Biochemist: The target is a WYL domain-containing protein from Clostridiaceae: MYPQDYRRPCEVISYYKEGKVYPLKFRFYSVENAAYYVYEVEKIYYVLEEHSNGLTEKTFFVRGKRKRLKERHALYLDPRHKSWWILT

The starting nanobody, numbered sequentially along its chain, is: QVQLVESGGGVVQPGRSLRLSCAASGFTLNNYLMGWYRQAPGKQRELVAYIILGAFIIRYADSVKGRFTISRDNSKNTMYLQMNSLKPEDTAVYYCARIGLSRRSNGYWGQGTQVTVSS

In silico complex, binder last:
Amino acid sequence: MYPQDYRRPCEVISYYKEGKVYPLKFRFYSVENAAYYVYEVEKIYYVLEEHSNGLTEKTFFVRGKRKRLKERHALYLDPRHKSWWILT
Amino acid sequence: QVQLVESGGGVVQPGRSLRLSCAASGFTLNNYLMGWYRQAPGKQRELVAYIILGAFIIRYADSVKGRFTISRDNSKNTMYLQMNSLKPEDTAVYYCARIGLSRRSNGYWGQGTQVTVSS
């Protein structure tokens, strides 16, 4: 059983400046609730970079706002497929 | 060199508690994704709980929510799993791990500690 068992596809609207990416909004689908959970990124606390085989994987530790709730989330950016995943 | 050493396993009756420890060396535990996994005989290893960047994110498997608590003590570079209201279904070898945030590569695992819950 590995961390990928607890990650879900995530759609992210991001801003790029000077070669750096900044997630602004994100959403993922909750099968349990049959609904998308949509968040605005209020703060990026930390960006973890992992380097492997000439590729840089990034994980953004953020505070997201959904309705009146503020929640901590980790957003993983897969450099191979340019796809985002959420670790709830 | 990264090392993880589990301790605190044993044989207990249903309804009792155990506290597992995972002593880490060769890295600062608080800076990584750390997890507890378990493997029962004939089954695949499954995640029990994980903790990221101290306590930035904590998650539990549904089967243990409300009964198990993951925590850490940064001064001892040690992660804990407090297991309350133990059930026979919790019988397994428990492993602590430093897990990569990407695919399943580059994880570090301890050797495991046995937990047996039986009457």

Structural biologist: Every structure and binding effect we discuss is computed, not measured.

Biochemist: What happens when the nanobody takes G54N in CDR2, with I99L and R103F in CDR3?

Structural biologist: That is a predicted gain, and the mutant becomes the baseline. The binder's R103 sits near the target's R7, positive against positive, whereas F103 nestles among target P3, Q4, R7, Y76 and W85. Binder residue 99 shifts from target P3 to Y6, and 54 has no stable contact either way. Trading repulsion for aromatic packing plausibly helps, though the mutations aren't tested separately.

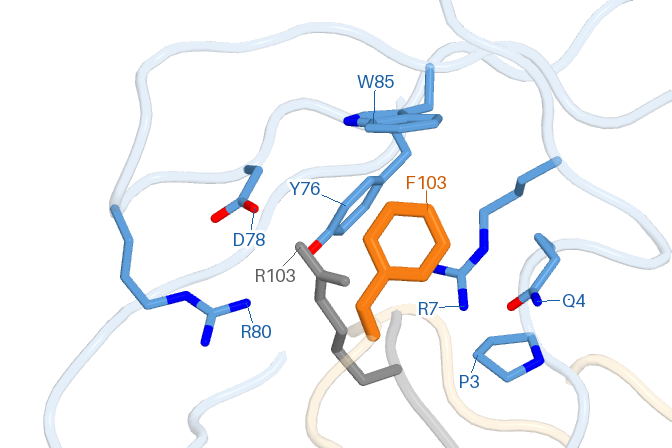
R103F beside target P3, Q4, R7, Y76 and W85, with the old side chain gray, the new one orange and target residues blue. Dashes in these pictures mark polar contacts in a single prediction; the text follows the consensus of the predictions, so the two can differ.

Biochemist: What about three prolines, F56P in CDR2 and L99P and L101P in CDR3?

Structural biologist: They bring a large predicted loss. In the baseline, F56 lies against target Y45, F61 and R72, L99 against target Y6, and L101 against target L48, E50 and Y76. The mutant can't be placed reliably, so I can only infer that losing these side chains or constraining the backbone hurts.

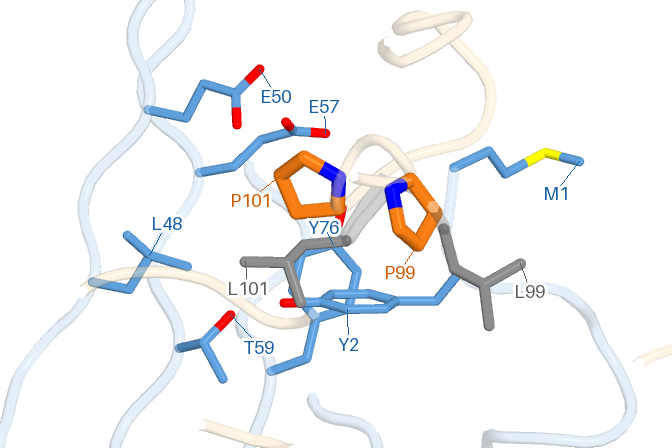
L101P and L99P, with target M1, Y2, L48, E50 and Y76.

Biochemist: And F56M and I57Y in CDR2, with L101E?

Structural biologist: This is a far poorer predicted binder, with no dependable bound arrangement. It alters the same sites at 56 and 101, plus I57, which meets target R72, H73 and A74. Glutamate at 101 could be repelled by the target's E50, but that is conjecture.

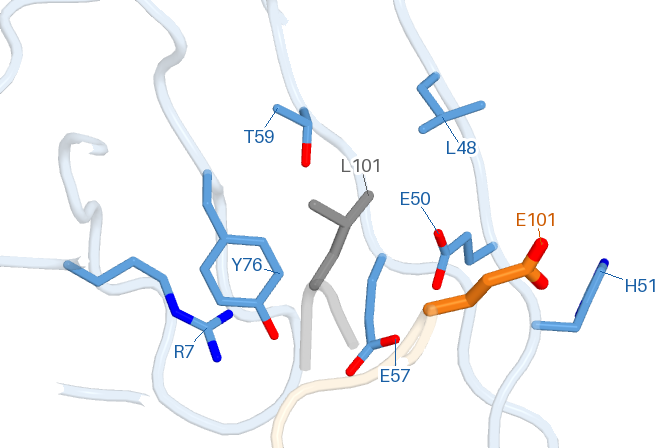
L101E laid onto the baseline's pose, near target R7, L48, E50 and E57.

Biochemist: What does S102W do alone, in CDR3?

Structural biologist: Predicted binding is about unchanged, so the baseline stays. Serine hydrogen-bonds to target E57. Tryptophan instead bonds to target T59 and spreads over R7, Y76, W85 and L87, while the binder's G100 loses a backbone hydrogen bond to target R7. The new packing may just offset what is given up.

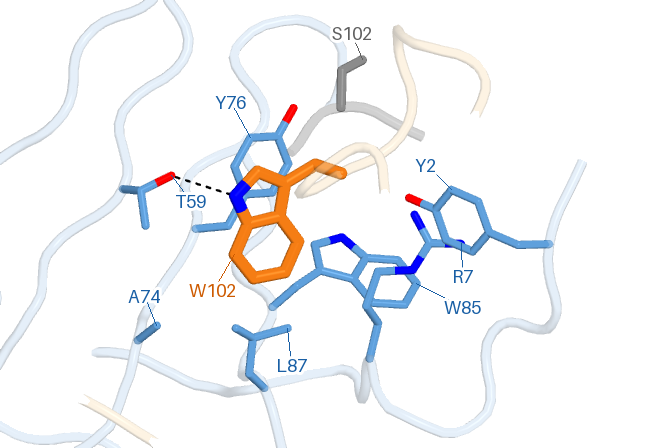
S102W among target R7, T59, Y76, W85 and L87.

Biochemist: And L53M in CDR2?

Structural biologist: It makes no real predicted difference and isn't kept. Leucine and methionine both rest on the target's Y46 and F61, and those rings seem to accept either greasy side chain.

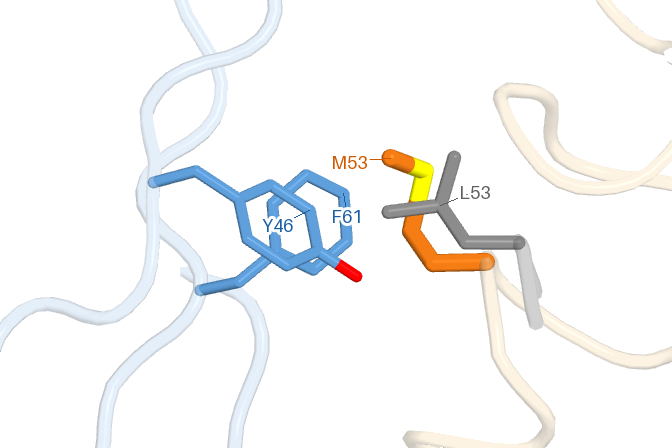
L53M next to target Y46 and F61.

Biochemist: How about L53F, I57T and L101I together?

Structural biologist: The predicted loss is large. All three original residues touch the target, and the mutant's placement is too uncertain to show what replaces those contacts. Even isoleucine could matter at 101, since it branches closer to the backbone than leucine, but I can't separate it from the other mutations.

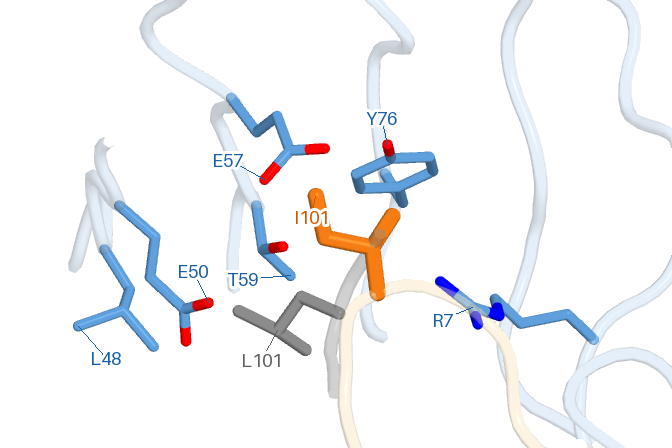
L101I laid onto the baseline's pose, with target L48, E50, T59 and Y76.

Biochemist: What comes of R104W in CDR3?

Structural biologist: It is a poorer predicted binder. The binder's R104 leans on the target's R80 despite their shared charge. Tryptophan removes that repulsion, yet no trustworthy complex emerges. Its rigid bulk may fit badly here.

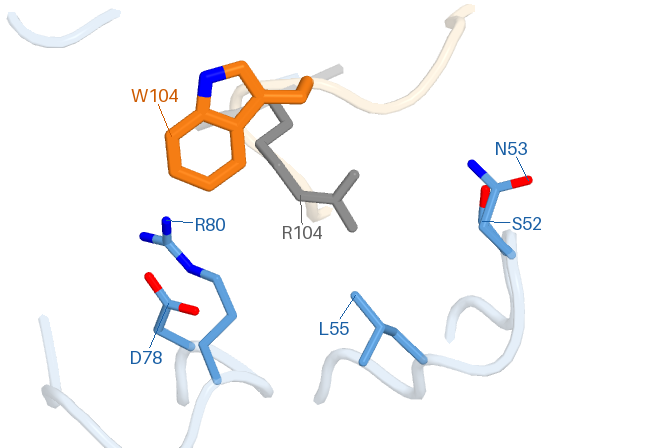
R104W near target L55, D78 and R80.

Biochemist: And I57H with L101Q?

Structural biologist: That pair gives a large predicted loss, and the baseline holds. I57 against target R72 to A74, and L101 against target L48, E50 and Y76, both give way to more polar residues. Polar groups are costly to bury without partners, which might be the reason, but the new contacts can't be read with confidence.

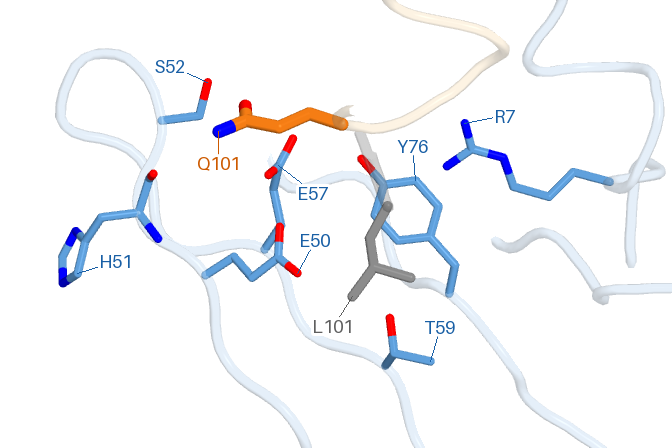
L101Q laid onto the baseline's pose, beside target E50, E57, T59 and Y76.

Biochemist: What about I52F in CDR2, with S102G and R104S?

Structural biologist: This mutant is a better predicted binder and takes over as the baseline. Where I52 reaches only target F61, F52 also reaches L48 and L87. G102 gives up serine's hydrogen bond to target E57, but S104 makes one to that residue, and the positive charge beside target R80 is gone. Fuller hydrophobic packing and less repulsion could both contribute.

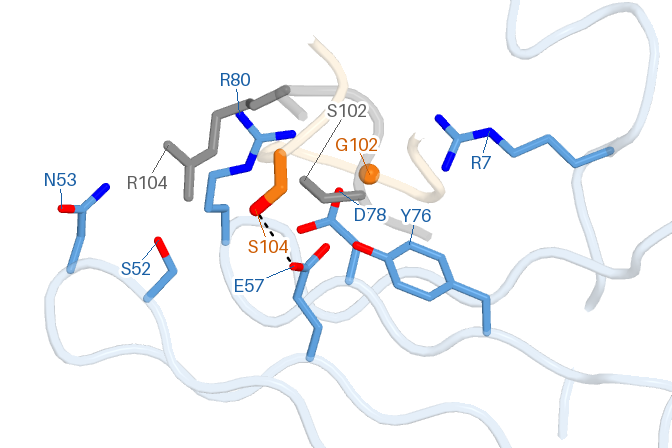
S102G and R104S, with target R7, E57, D78 and R80.

Biochemist: How do I57D, F103L and the CDR3 mutation G107N fare?

Structural biologist: They produce a large predicted loss. In this baseline, I57 contacts target R72 and H73, F103 lies by target S52, L55, E57, P79 and R80, and G107 only grazes target M1. The mutant settles into no convincing position. Losing the ring at 103 or adding charge at 57 might be responsible.

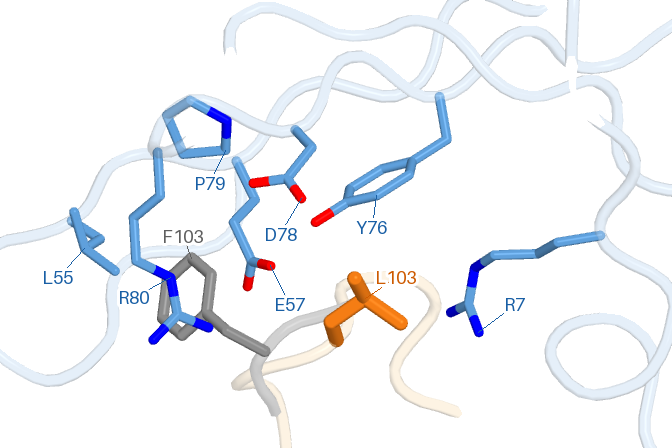
F103L among target L55, E57, P79 and R80.

Biochemist: And L53P alone?

Structural biologist: A predicted gain, which is carried forward. Leucine rests on target Y46 and F61. Proline keeps the F61 contact, adds target L48, and has a backbone hydrogen bond with Y46. The binder's F52 also reaches target A74, and its G102 gains a backbone bond to target R7. Proline's ring may hold CDR2 in a shape that suits this surface.

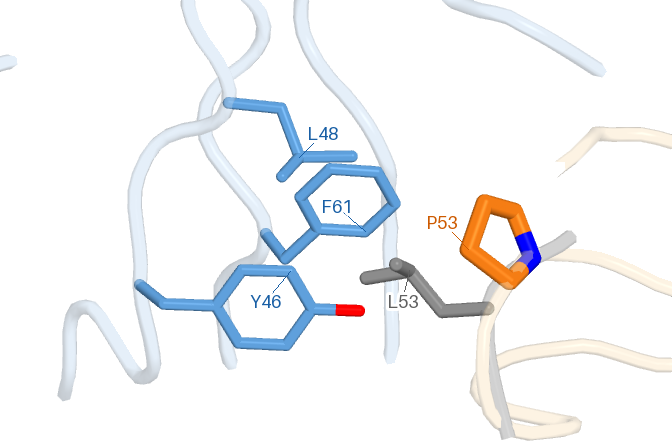
L53P beside target Y46, L48 and F61.

Biochemist: What happens with N54Y, L101T and F103N?

Structural biologist: The result is a much poorer predicted binder whose binding mode is unresolved. N54 only brushes target Y46, but L101 now covers target F61 and L87, and F103 sits against target R7, Y76 and W85. Smaller polar side chains would probably serve those largely hydrophobic patches badly.

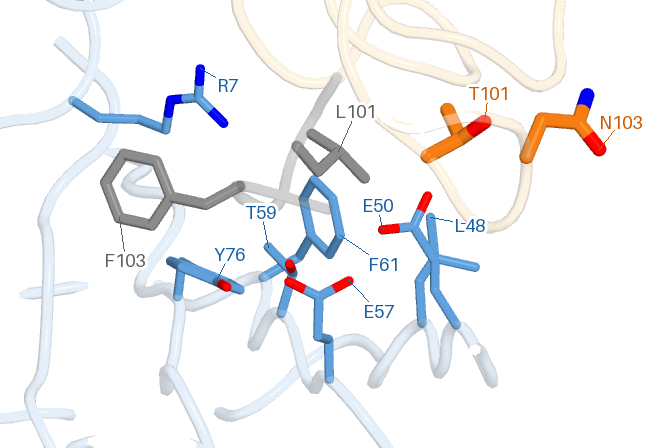
L101T and F103N laid onto the baseline's pose, with target R7, L48, F61 and Y76.

Biochemist: Suppose two residues revert, with P53L and G102S?

Structural biologist: That means a large predicted loss. Leucine returns to target Y46 and F61 without the backbone bond, and the binder's F52 and F56 lose contacts, including F56's backbone bond to target R72. Serine regains its hydrogen bond to target E57, which evidently doesn't compensate. This fits proline's earlier benefit, though serine's share is unknown.

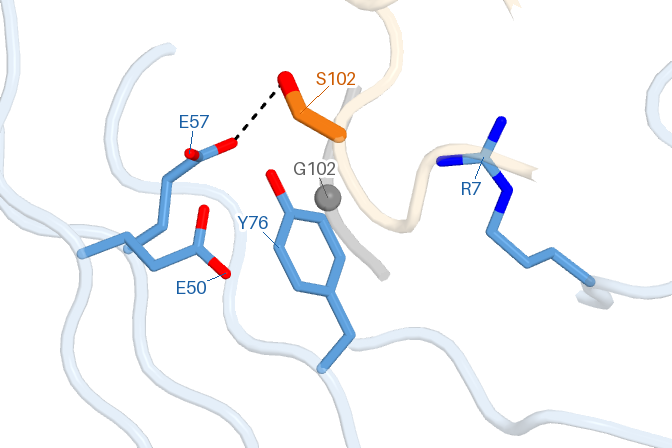
G102S near target R7, E50, E57 and Y76.

Biochemist: And L29I in CDR1, with G107I?

Structural biologist: Together they give a predicted gain and join the baseline. G107 has no stable partner, whereas I107 meets the target's P3, as does the binder's framework W109 now. Residue 29 makes no lasting contact in either form. Nonpolar packing around P3 is the visible explanation, but an indirect effect of L29I remains possible.

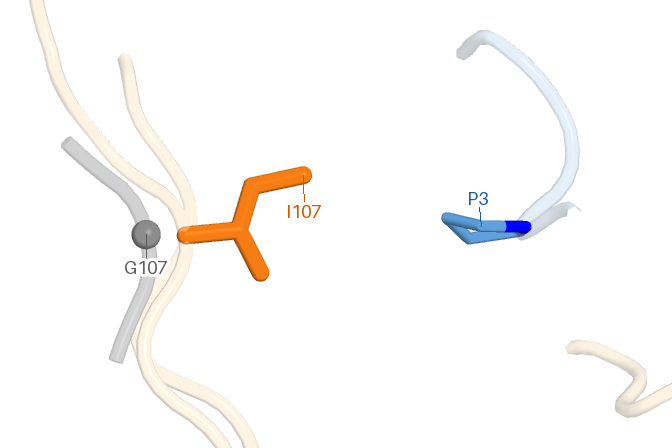
G107I next to target P3.

Biochemist: What does G100P do in CDR3?

Structural biologist: Predicted binding stays about level, so glycine remains. It has backbone hydrogen bonds to target Y6 and R7, and proline, which lacks an amide hydrogen, keeps only the one to Y6. Added rigidity might balance that loss.

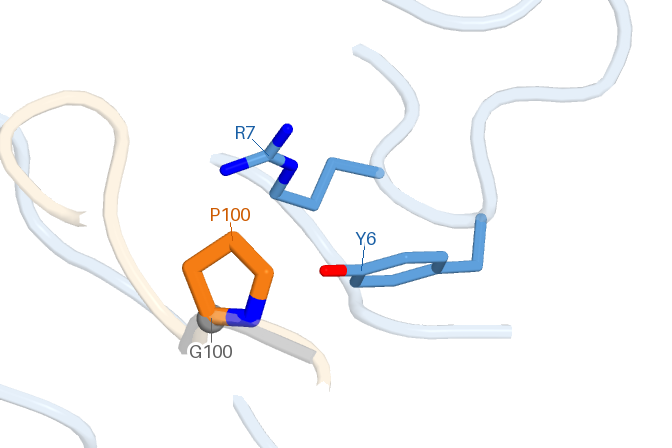
G100P with target Y6 and R7.

Biochemist: How about G102K with F103R?

Structural biologist: This is a far poorer predicted binder. K102 adds a salt bridge to target E57, but of phenylalanine's packing against target R7, Y76 and W85, R103 retains only W85. The backbone bonds from binder 103 and 104 to E57 also disappear. The salt bridge apparently can't pay for that, and two positive charges near target R7 may add to the cost.

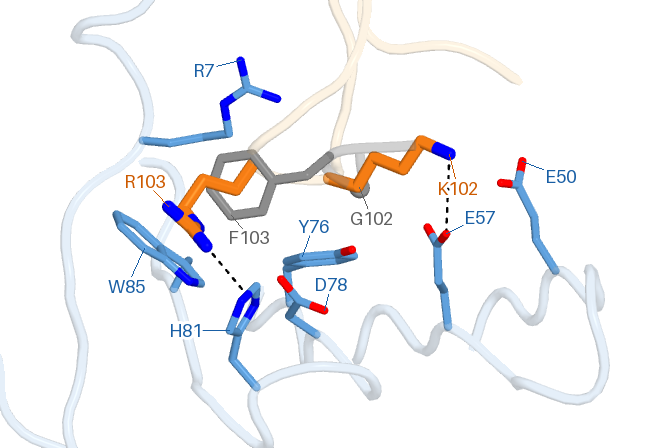
F103R and G102K among target R7, E57, Y76 and W85.

Biochemist: And I57G?

Structural biologist: It yields a predicted gain and becomes the baseline. Isoleucine touches target R72 and H73, while glycine has no persistent contact. Elsewhere, the binder's framework Y37 and Q44 gain hydrogen bonds to the backbone of target Q4 and Y2, respectively. The nanobody may settle differently, but the local contacts don't explain the gain.

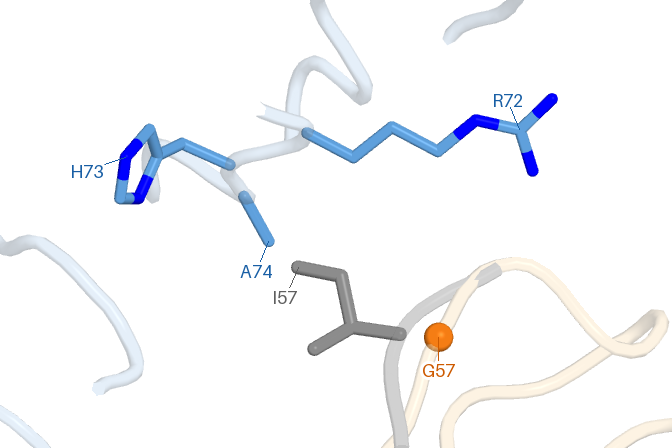
I57G beside target R72, H73 and A74.

Biochemist: Which design comes out best overall?

Structural biologist: That last mutant, a far better predicted binder than the start. It carries L29I, I52F, L53P, G54N, I57G, I99L, S102G, R103F, R104S and G107I: QVQLVESGGGVVQPGRSLRLSCAASGFTINNYLMGWYRQAPGKQRELVAYIFPNAFGIRYADSVKGRFTISRDNSKNTMYLQMNSLKPEDTAVYYCARLGLGFSSNIYWGQGTQVTVSS

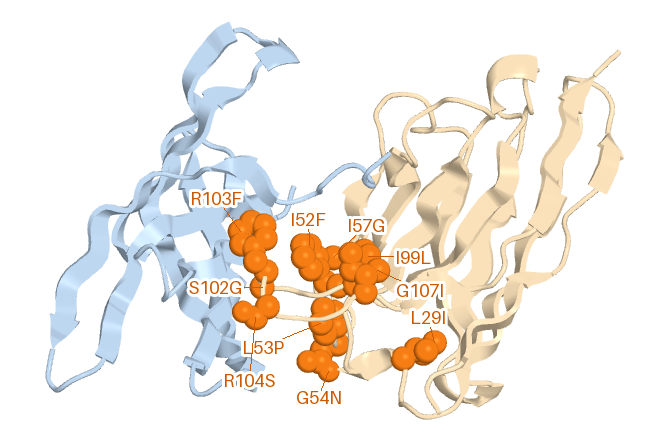
The whole final complex, with the target pale blue, the binder pale orange and side chains that differ from the start as orange spheres.

Biochemist: So what does this target want from a binder?

Structural biologist: The predictions favor hydrophobic contacts from two loops, supported by backbone hydrogen bonds. In CDR2, that means aromatic F52 and F56 with proline at 53, gathered around the target's F61, while 57 needs no side chain. In CDR3, they favor leucine at 101 against target L48, T59 and F61, and phenylalanine at 103 against target R7, Y76 and W85. Alongside go glycine at 102 and a small polar residue at 104 bonding to target E57. Nonpolar L99 and the binder's framework hold the target's N-terminal stretch.

They disfavor positive charge at 103, tryptophan at 104, and replacing F56, L101 or F103, although those three are only ever replaced alongside other mutations. An extra hydrogen bond, salt bridge or bulky ring does not by itself guarantee a predicted gain.